# Side chains at the interface of a minibinder and an Asticcacaulis toxin

The target is a toxin from Asticcacaulis: MAAYKLSVDARNRLAEIYEYTLLNFGERQADAYYLALHETFERLAHSPLMGRTFRAYRRHDHGQYAIFYTPADGEIVIAQIFHHSENIDARLR

The starting binder has 67 residues: IEEMFRAVVGRLERAGRRPTVANIIMTLWEYLDDTGLESVDEAVSPEIILLIARLARMYHRYLRRLQ

Here is the predicted structure of the unmutated complex.
């Protein structure tokens, strides 16, 4: 099966997204959104060329978030996740 | 159970982080990385991810009651 890894930056961002959703929408919504993001990562691992190229990354949008990842043999690395309101050009390494 | 909780609290204090749900989730992942539970990182699954989130909510509730 295709696999993905989360960078420390992506993992920390997911924790922030979970907390935001929890505080604004409750536990049920936060759990559901968290799972939906991870299901999207699994889809990207299965079809790594699905995202658009962007610098050294590929980009896939999920709701209001842009997911940046690097494709690799048999797995991908989720490198960063930004909200669309952020200055991605300035923050993406 | 109690060893992991104390470790998380100690890490939060050492880092100067407030015990928010997000900070507890981050600290739980750091703890698991450091203790060599590589199967957690290598086999990212919805069940493990939700378990970590649920533990963080439980720890958050406990810490709020103690303070």
């Amino acid at each position: 099966m295709a696999a993905y890894k989360l960078s420390v930056d992506a993992r920390n961002r997911l924790a922030e997204i979970y907390e935001y959703t929890l505080l604004n929408f409750g536990e049920r919504q936060a759990d559901a959104y968290y799972l939906a993001l991870h299901e999207t990562f699994e889809r990207l691992a299965h079809s790594p060329l699905m995202g658009r190229t962007f610098r050294a990354y590929r980009r896939h949008d999920h709701g209001q978030y842009a997911i940046f990842y690097t494709p690799a043999d048999g797995e991908i690395v989720i490198a960063q996740i930004f909200h669309h309101s952020e200055n991605i050009d300035a923050r993406l390494r | 159970i109690e060893e992991m909780f104390r470790a998380v609290v100690g890490r939060l204090e050492r880092a100067g982080r407030r015990p928010t749900v997000a900070n507890i989730i981050m600290t739980l992942w750091e703890y698991l990385d450091d203790t060599g539970l590589e199967s957690v990182d290598e086999a990212v699954s919805p069940e493990i991810i939700l378990l970590i989130a649920r533990l963080a909510r439980m720890y958050h509730r406990y810490l709020r009651r103690l303070q």

The site is largely helical, running from target V8 to L22 and from E27 to H38, with a strand at A3 to L6. The binder faces it with helix 2, helix 3 and the loop between them. All structures and binding effects here are computed, and none is measured.

Each mutant is made from, and compared with, the baseline, meaning the best design so far.

## The two contact helices

Binder M26, in helix 2, rests against target N12, A15 and E16. What does the more polar M26Q do?

Result: It is predicted to be neutral. Glutamine keeps N12 and A15 and leaves E16, and a new hydrogen bond to the N12 backbone may compensate.

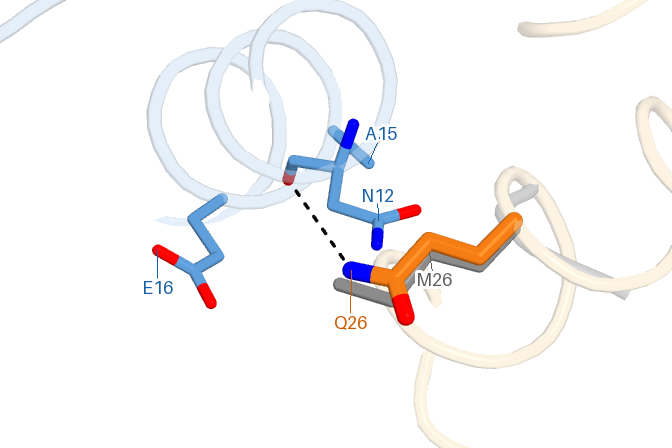
M26Q, with the old side chain in gray, the new one in orange and target N12, A15 and E16 in blue. The close-ups each come from a single predicted structure, whose polar contacts are dashed; some don't hold up in repeat predictions, and the text doesn't count them.

One turn along, binder W29 lies against target R11. How does W29R fare?

Result: No real change in binding is expected. Arginine puts a positive charge near R11, but such flexible side chains may let water screen the repulsion.

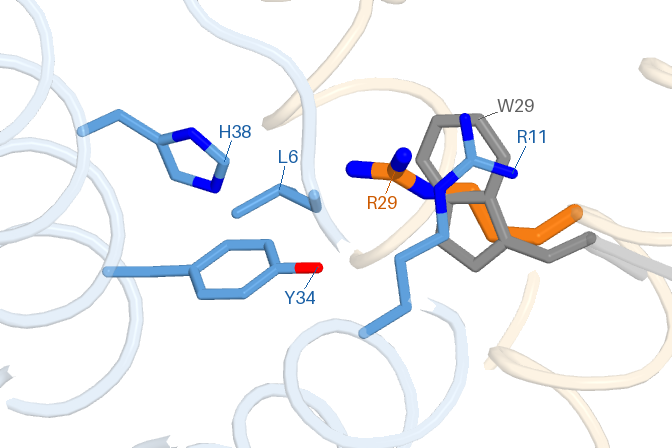
W29R with target L6, R11, Y34 and H38.

Binder I25, also in helix 2, contacts target A15 and Y18. What happens with I25E?

Result: The mutant is predicted to bind far worse. It cannot be placed reliably on the target, so its contacts are unknown. Burying a carboxylate against a methyl group and an aromatic ring is probably costly.

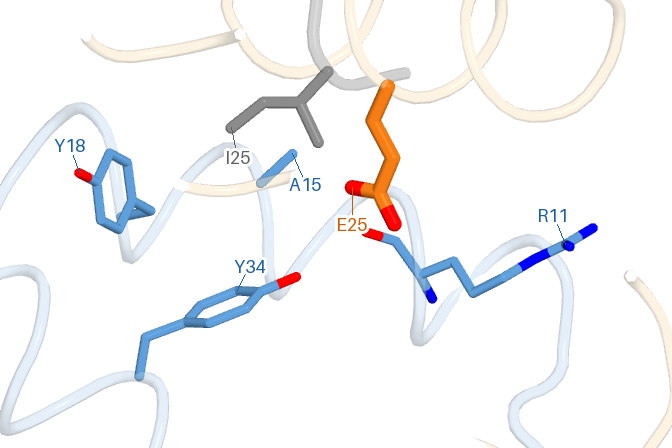
I25E with target R11, A15, Y18 and Y34.

In helix 3, binder L50 meets target D31 and L35. What follows from L50P?

Result: It is expected to hurt badly. Proline only grazes L35, binder A53 loses target Y34, and binder R54 loses its salt bridge to target D31. Lacking a backbone NH, proline may distort the helix here.

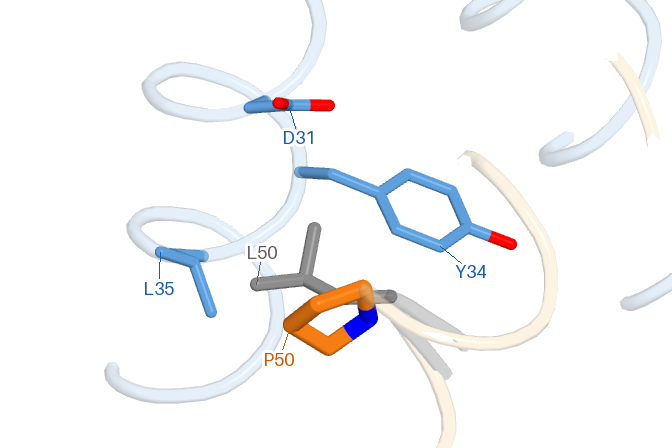
L50P with target D31, Y34 and L35.

Early in helix 2, binder A22 sits against target A15 and E19, and its backbone hydrogen-bonds to E19. What does the larger side chain of A22L do?

Result: It is predicted to be strongly deleterious. Leucine keeps those contacts and reaches target E16, which binder M26 loses. The helices may lie too close here to take the bulk comfortably.

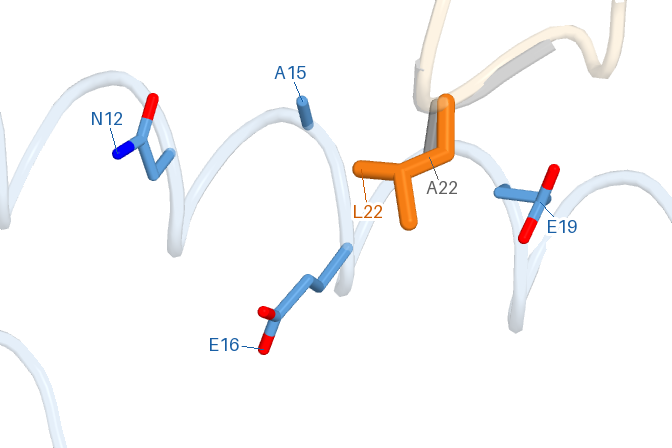
A22L with target N12, A15, E16 and E19.

Next door, binder V21 touches target Y18 and L22, with another backbone hydrogen bond to target E19. How about V21N?

Result: Much worse binding is predicted, and the modelled placement is too uncertain to interpret. A polar amide is probably a poor partner for the greasy surface that valine covers.

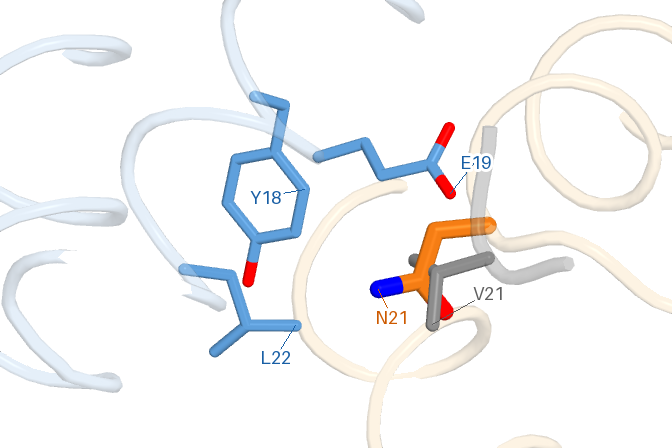
V21N with target Y18, E19 and L22.

## The loop and the start of helix 3

Binder D41, in the loop, makes no lasting contact with the target. Does lengthening it through D41E matter?

Result: The mutation is predicted to be neutral. Glutamate only brushes target K5, apparently too loosely for the opposite charges to count. The starting design remains the baseline.

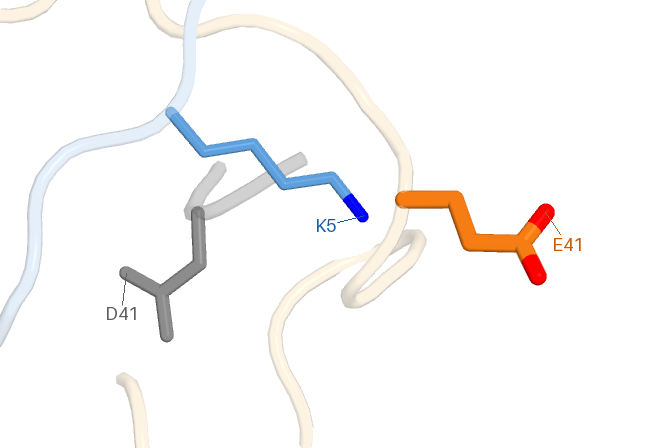
D41E near target K5, with the old binder overlaid on the new pose.

Near the start of helix 3, binder I49 leans on target Y34 and H38. What does I49P do?

Result: It is expected to help, and this mutant becomes the baseline. Proline keeps both partners. Binder P46 gains target E42, binder M26 trades target E16 for R11, and binder L50 loses target L35. Proline is easier to accommodate near a helix's beginning, and its compact ring may let the binder settle differently.

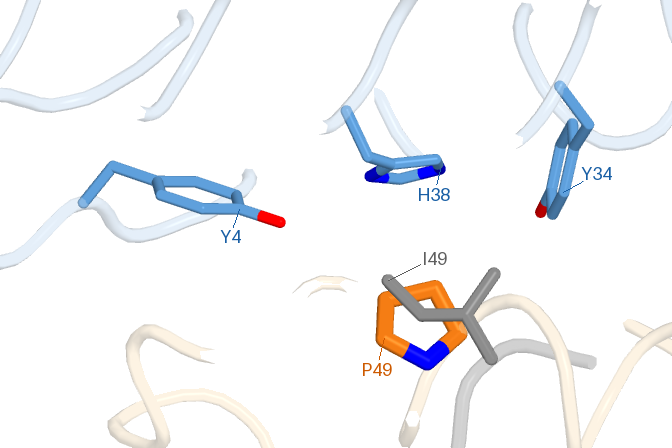
I49P with target Y4, Y34 and H38.

Binder S45, at the loop's end, skims target Y4. What comes of S45Y?

Result: The mutant is predicted to bind worse. Tyrosine finds no stable partner, although binder A43 now meets target Y4. Serine often caps the start of a helix, so a lost cap is one possible cause.

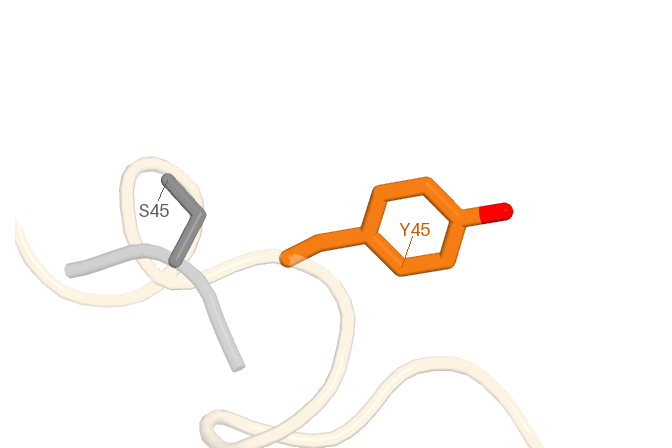
S45Y, with the old binder overlaid on the new pose and no target residue near enough to draw.

## Helix 2 and the adjoining loop

Return to binder A22, beside target A15 and E19. What if it becomes aromatic, as in A22W?

Result: This is expected to hurt greatly. Tryptophan keeps the old contacts, adds target N12 and E16, and even hydrogen-bonds to N12. As with leucine, touching more of the target seems not to repay the cost of crowding.

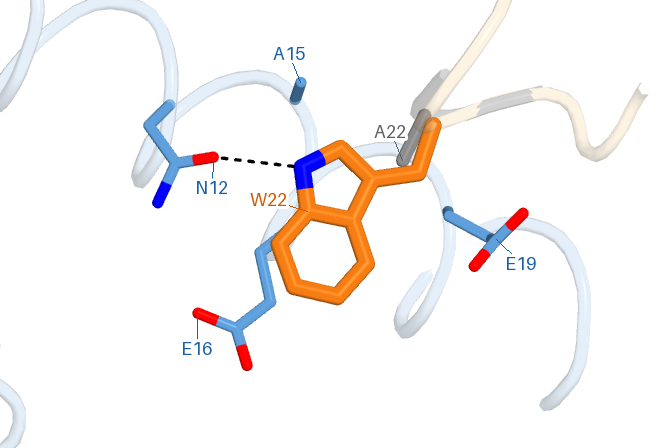
A22W with target N12, A15, E16 and E19.

Binder M26 now contacts target R11, N12 and A15. What does a positive charge, M26K, do?

Result: Predicted binding is about the same. Lysine leaves R11, keeps N12 and A15, and forms a salt bridge with target E16. Since methionine, glutamine and lysine all serve, a long, flexible side chain may be enough.

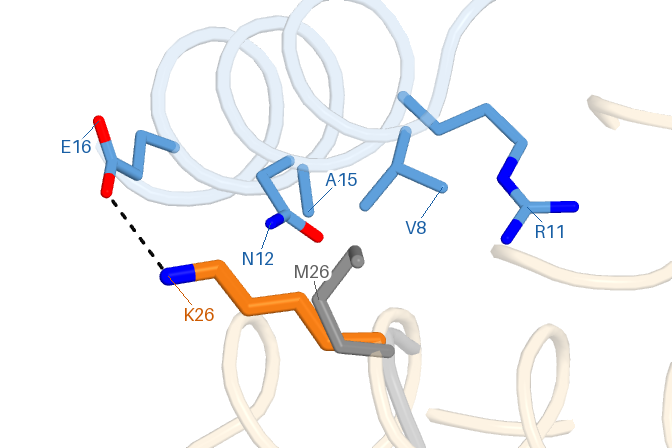
M26K with target V8, R11, N12, A15 and E16.

In this baseline, binder D41 lightly touches target K5. What happens when D41S removes its charge?

Result: The effect is predicted to be neutral. Serine has no persistent target contact, and binder M26 loses target R11. Like D41E, this suggests that the side chain here contributes little.

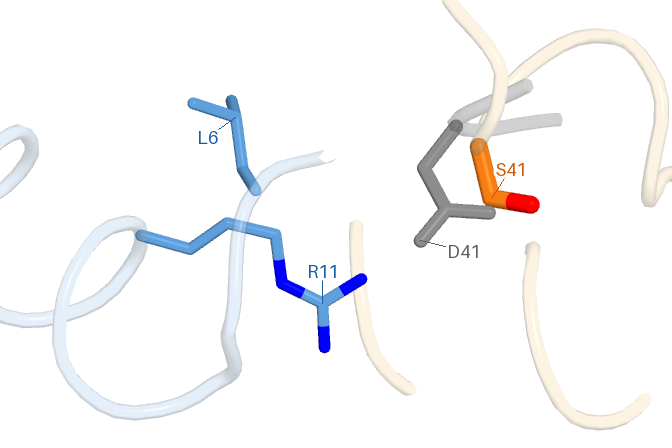
D41S with target L6 and R11.

## Helix 3 and the approach to it

Within helix 3, binder A53 nestles against target Y18 and Y34. How does A53P fare?

Result: It is expected neither to help nor to hurt. Proline keeps both tyrosines, binder R57 adds packing against Y18, and binder P46 loses target E42. A small nonpolar residue may suit these rings, though the contacts do not explain why a mid-helix proline is tolerated.

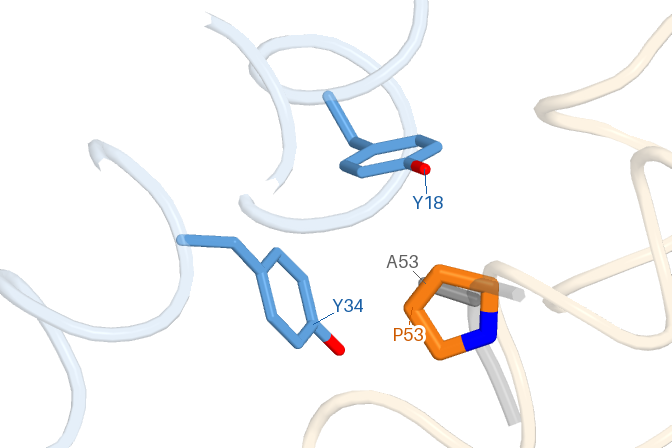
A53P with target Y18 and Y34.

Binder P46 begins helix 3, against target H38 and E42. What is the effect of P46D?

Result: It is predicted to be highly deleterious. Aspartate retains H38 but lies near the acidic target residues E39 and E42, and binder L50 loses target D31. Charge repulsion is the likely reason.

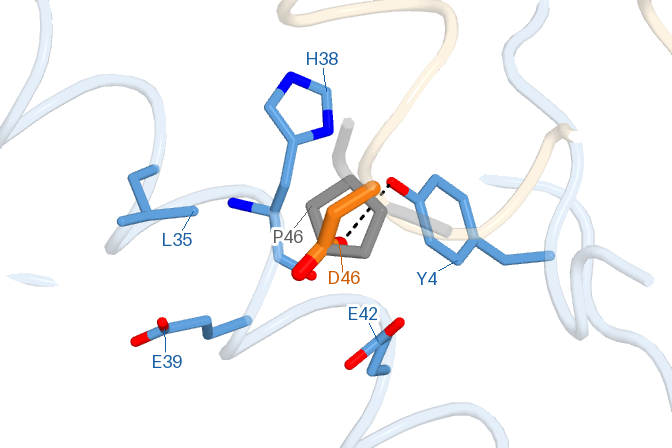
P46D with target Y4, L35, H38, E39 and E42.

In the loop, binder V44 makes glancing contact with target A3 and Y4. What does trimming it with V44A do?

Result: Binding is predicted to stay much the same. Alanine has no steady partner, but binder E42 gains a backbone hydrogen bond with target Y4 and contacts with target L6 and R11. The loop may rearrange to compensate.

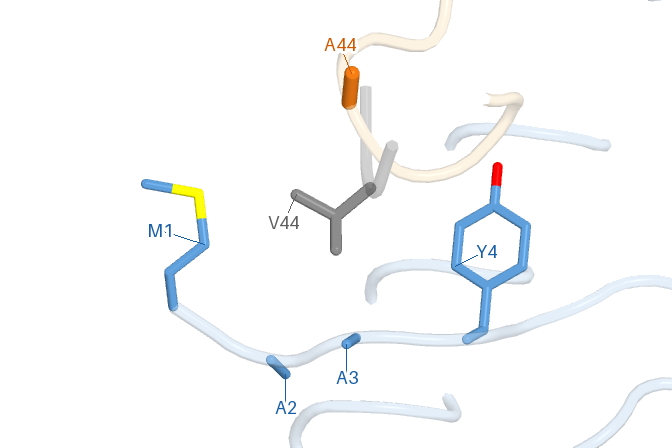
V44A with target M1, A2, A3 and Y4.

## Around the target's aromatic side chains

Consider binder I25 again, on target A15 and Y18. Does its isomer, in I25L, behave differently?

Result: The swap is predicted to be neutral. Leucine holds both contacts, and binder R54 gains packing against target D31. Set beside I25E, this suggests that hydrophobicity matters more here than exact shape.

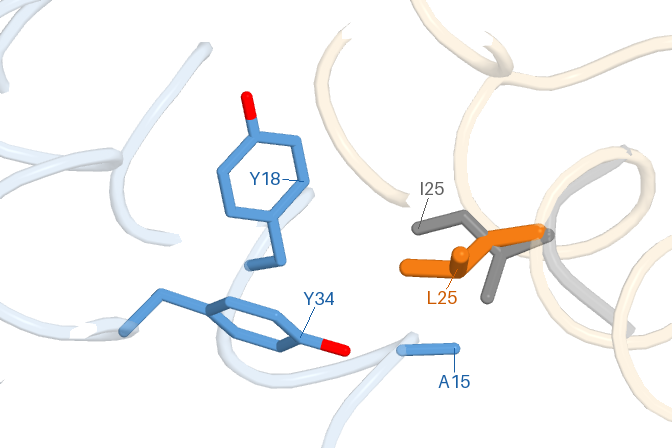
I25L with target A15, Y18 and Y34.

The baseline still carries P49, against target Y34 and H38. What happens with P49L?

Result: The mutant is predicted to bind better and becomes the baseline. Leucine keeps both partners. Binder W29 gains target L6, and binder E38 gains a backbone hydrogen bond to target R11. Binder M26 shifts from target R11 to E16, and binder P46 loses target E42. Leucine may fit the rings more fully than proline, without isoleucine's branch next to the backbone.

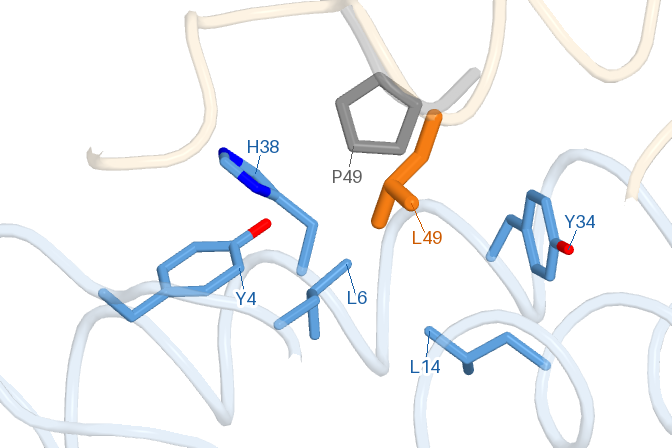
P49L with target Y4, L6, L14, Y34 and H38.

## Around target R11

Binder W29 now lies on target L6 and R11. What does a negative charge, W29E, do?

Result: It is expected to hurt severely. Glutamate makes only faint contact with target R11 and Y34, with no salt bridge. Binder E38 and S39 lose their backbone hydrogen bonds to R11, and binder V44 loses target K5. Since arginine is tolerated in the starting design, a large side chain that supports this region may matter more than an opposite charge.

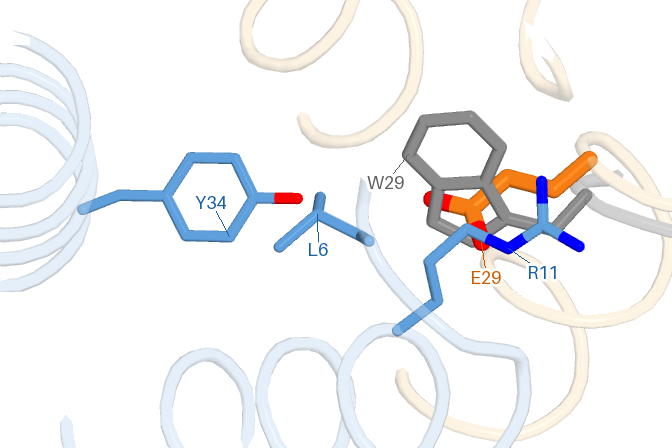
W29E with target L6, R11 and Y34.

Binder E38, in the loop, hydrogen-bonds to target R11 through its backbone. How does E38T fare?

Result: It is predicted to be beneficial and is kept. Threonine hardly meets R11, but binder D33 forms a salt bridge with that arginine, binder P46 gains target H38, and binder L50 gains target Y34. Binder S39 and V40 let go of R11, and binder W29 loses target L6. Removing a nearby acid may free R11 to pair with D33.

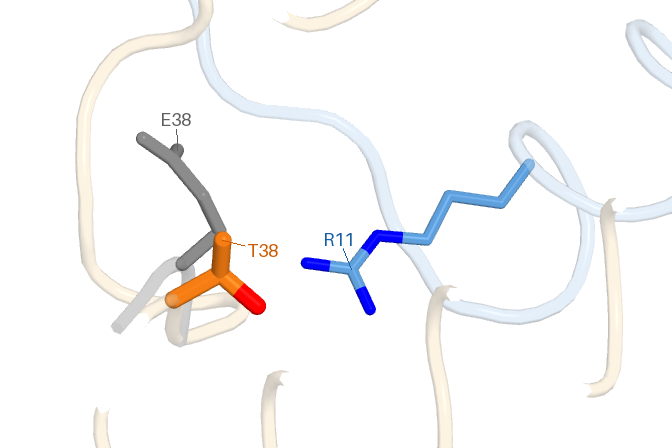
E38T with target R11.

## The whole interface

The best design is E38T+I49L relative to the start, and it is predicted to bind far better, in a confidently modelled complex.

Its sequence is: IEEMFRAVVGRLERAGRRPTVANIIMTLWEYLDDTGLTSVDEAVSPEILLLIARLARMYHRYLRRLQ

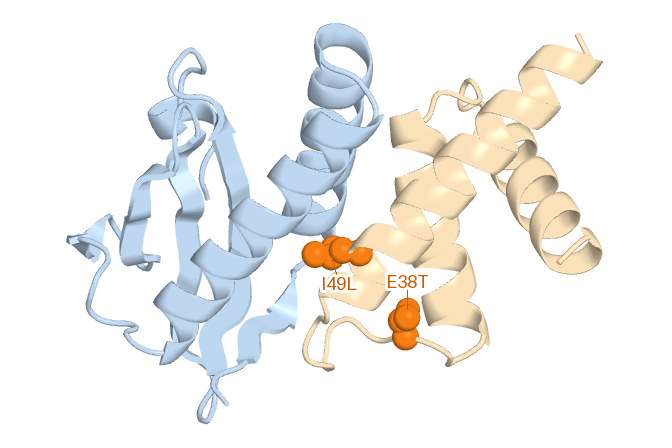
The final complex, with the target in pale blue, the binder in pale orange and side chains that differ from the start as orange spheres.

What does this target want from a binder? On helix 2, the predictions favor hydrophobic residues at 21 and 25 to cover target A15, Y18 and L22, and a small alanine at 22, where the binder backbone bonds to target E19. Binder position 26 accepts several long side chains, while 29 takes tryptophan or arginine.

On helix 3, they favor proline at 46, leucines at 49 and 50 around target Y34, and a compact residue at 53. In the modelled complex, salt bridges join binder D33 to target R11, binder R57 to target E27 and D31, and binder R61 to target E27, though no mutant tests these binder residues directly. In the binder loop, threonine is preferred to glutamate at 38 and serine to tyrosine at 45. Positions 41 and 44 meet the target strand but tolerate substitution in earlier baselines.

The predictions argue against asparagine at binder position 21, bulk at 22, acids at 25, 29 or 46, and proline at 50.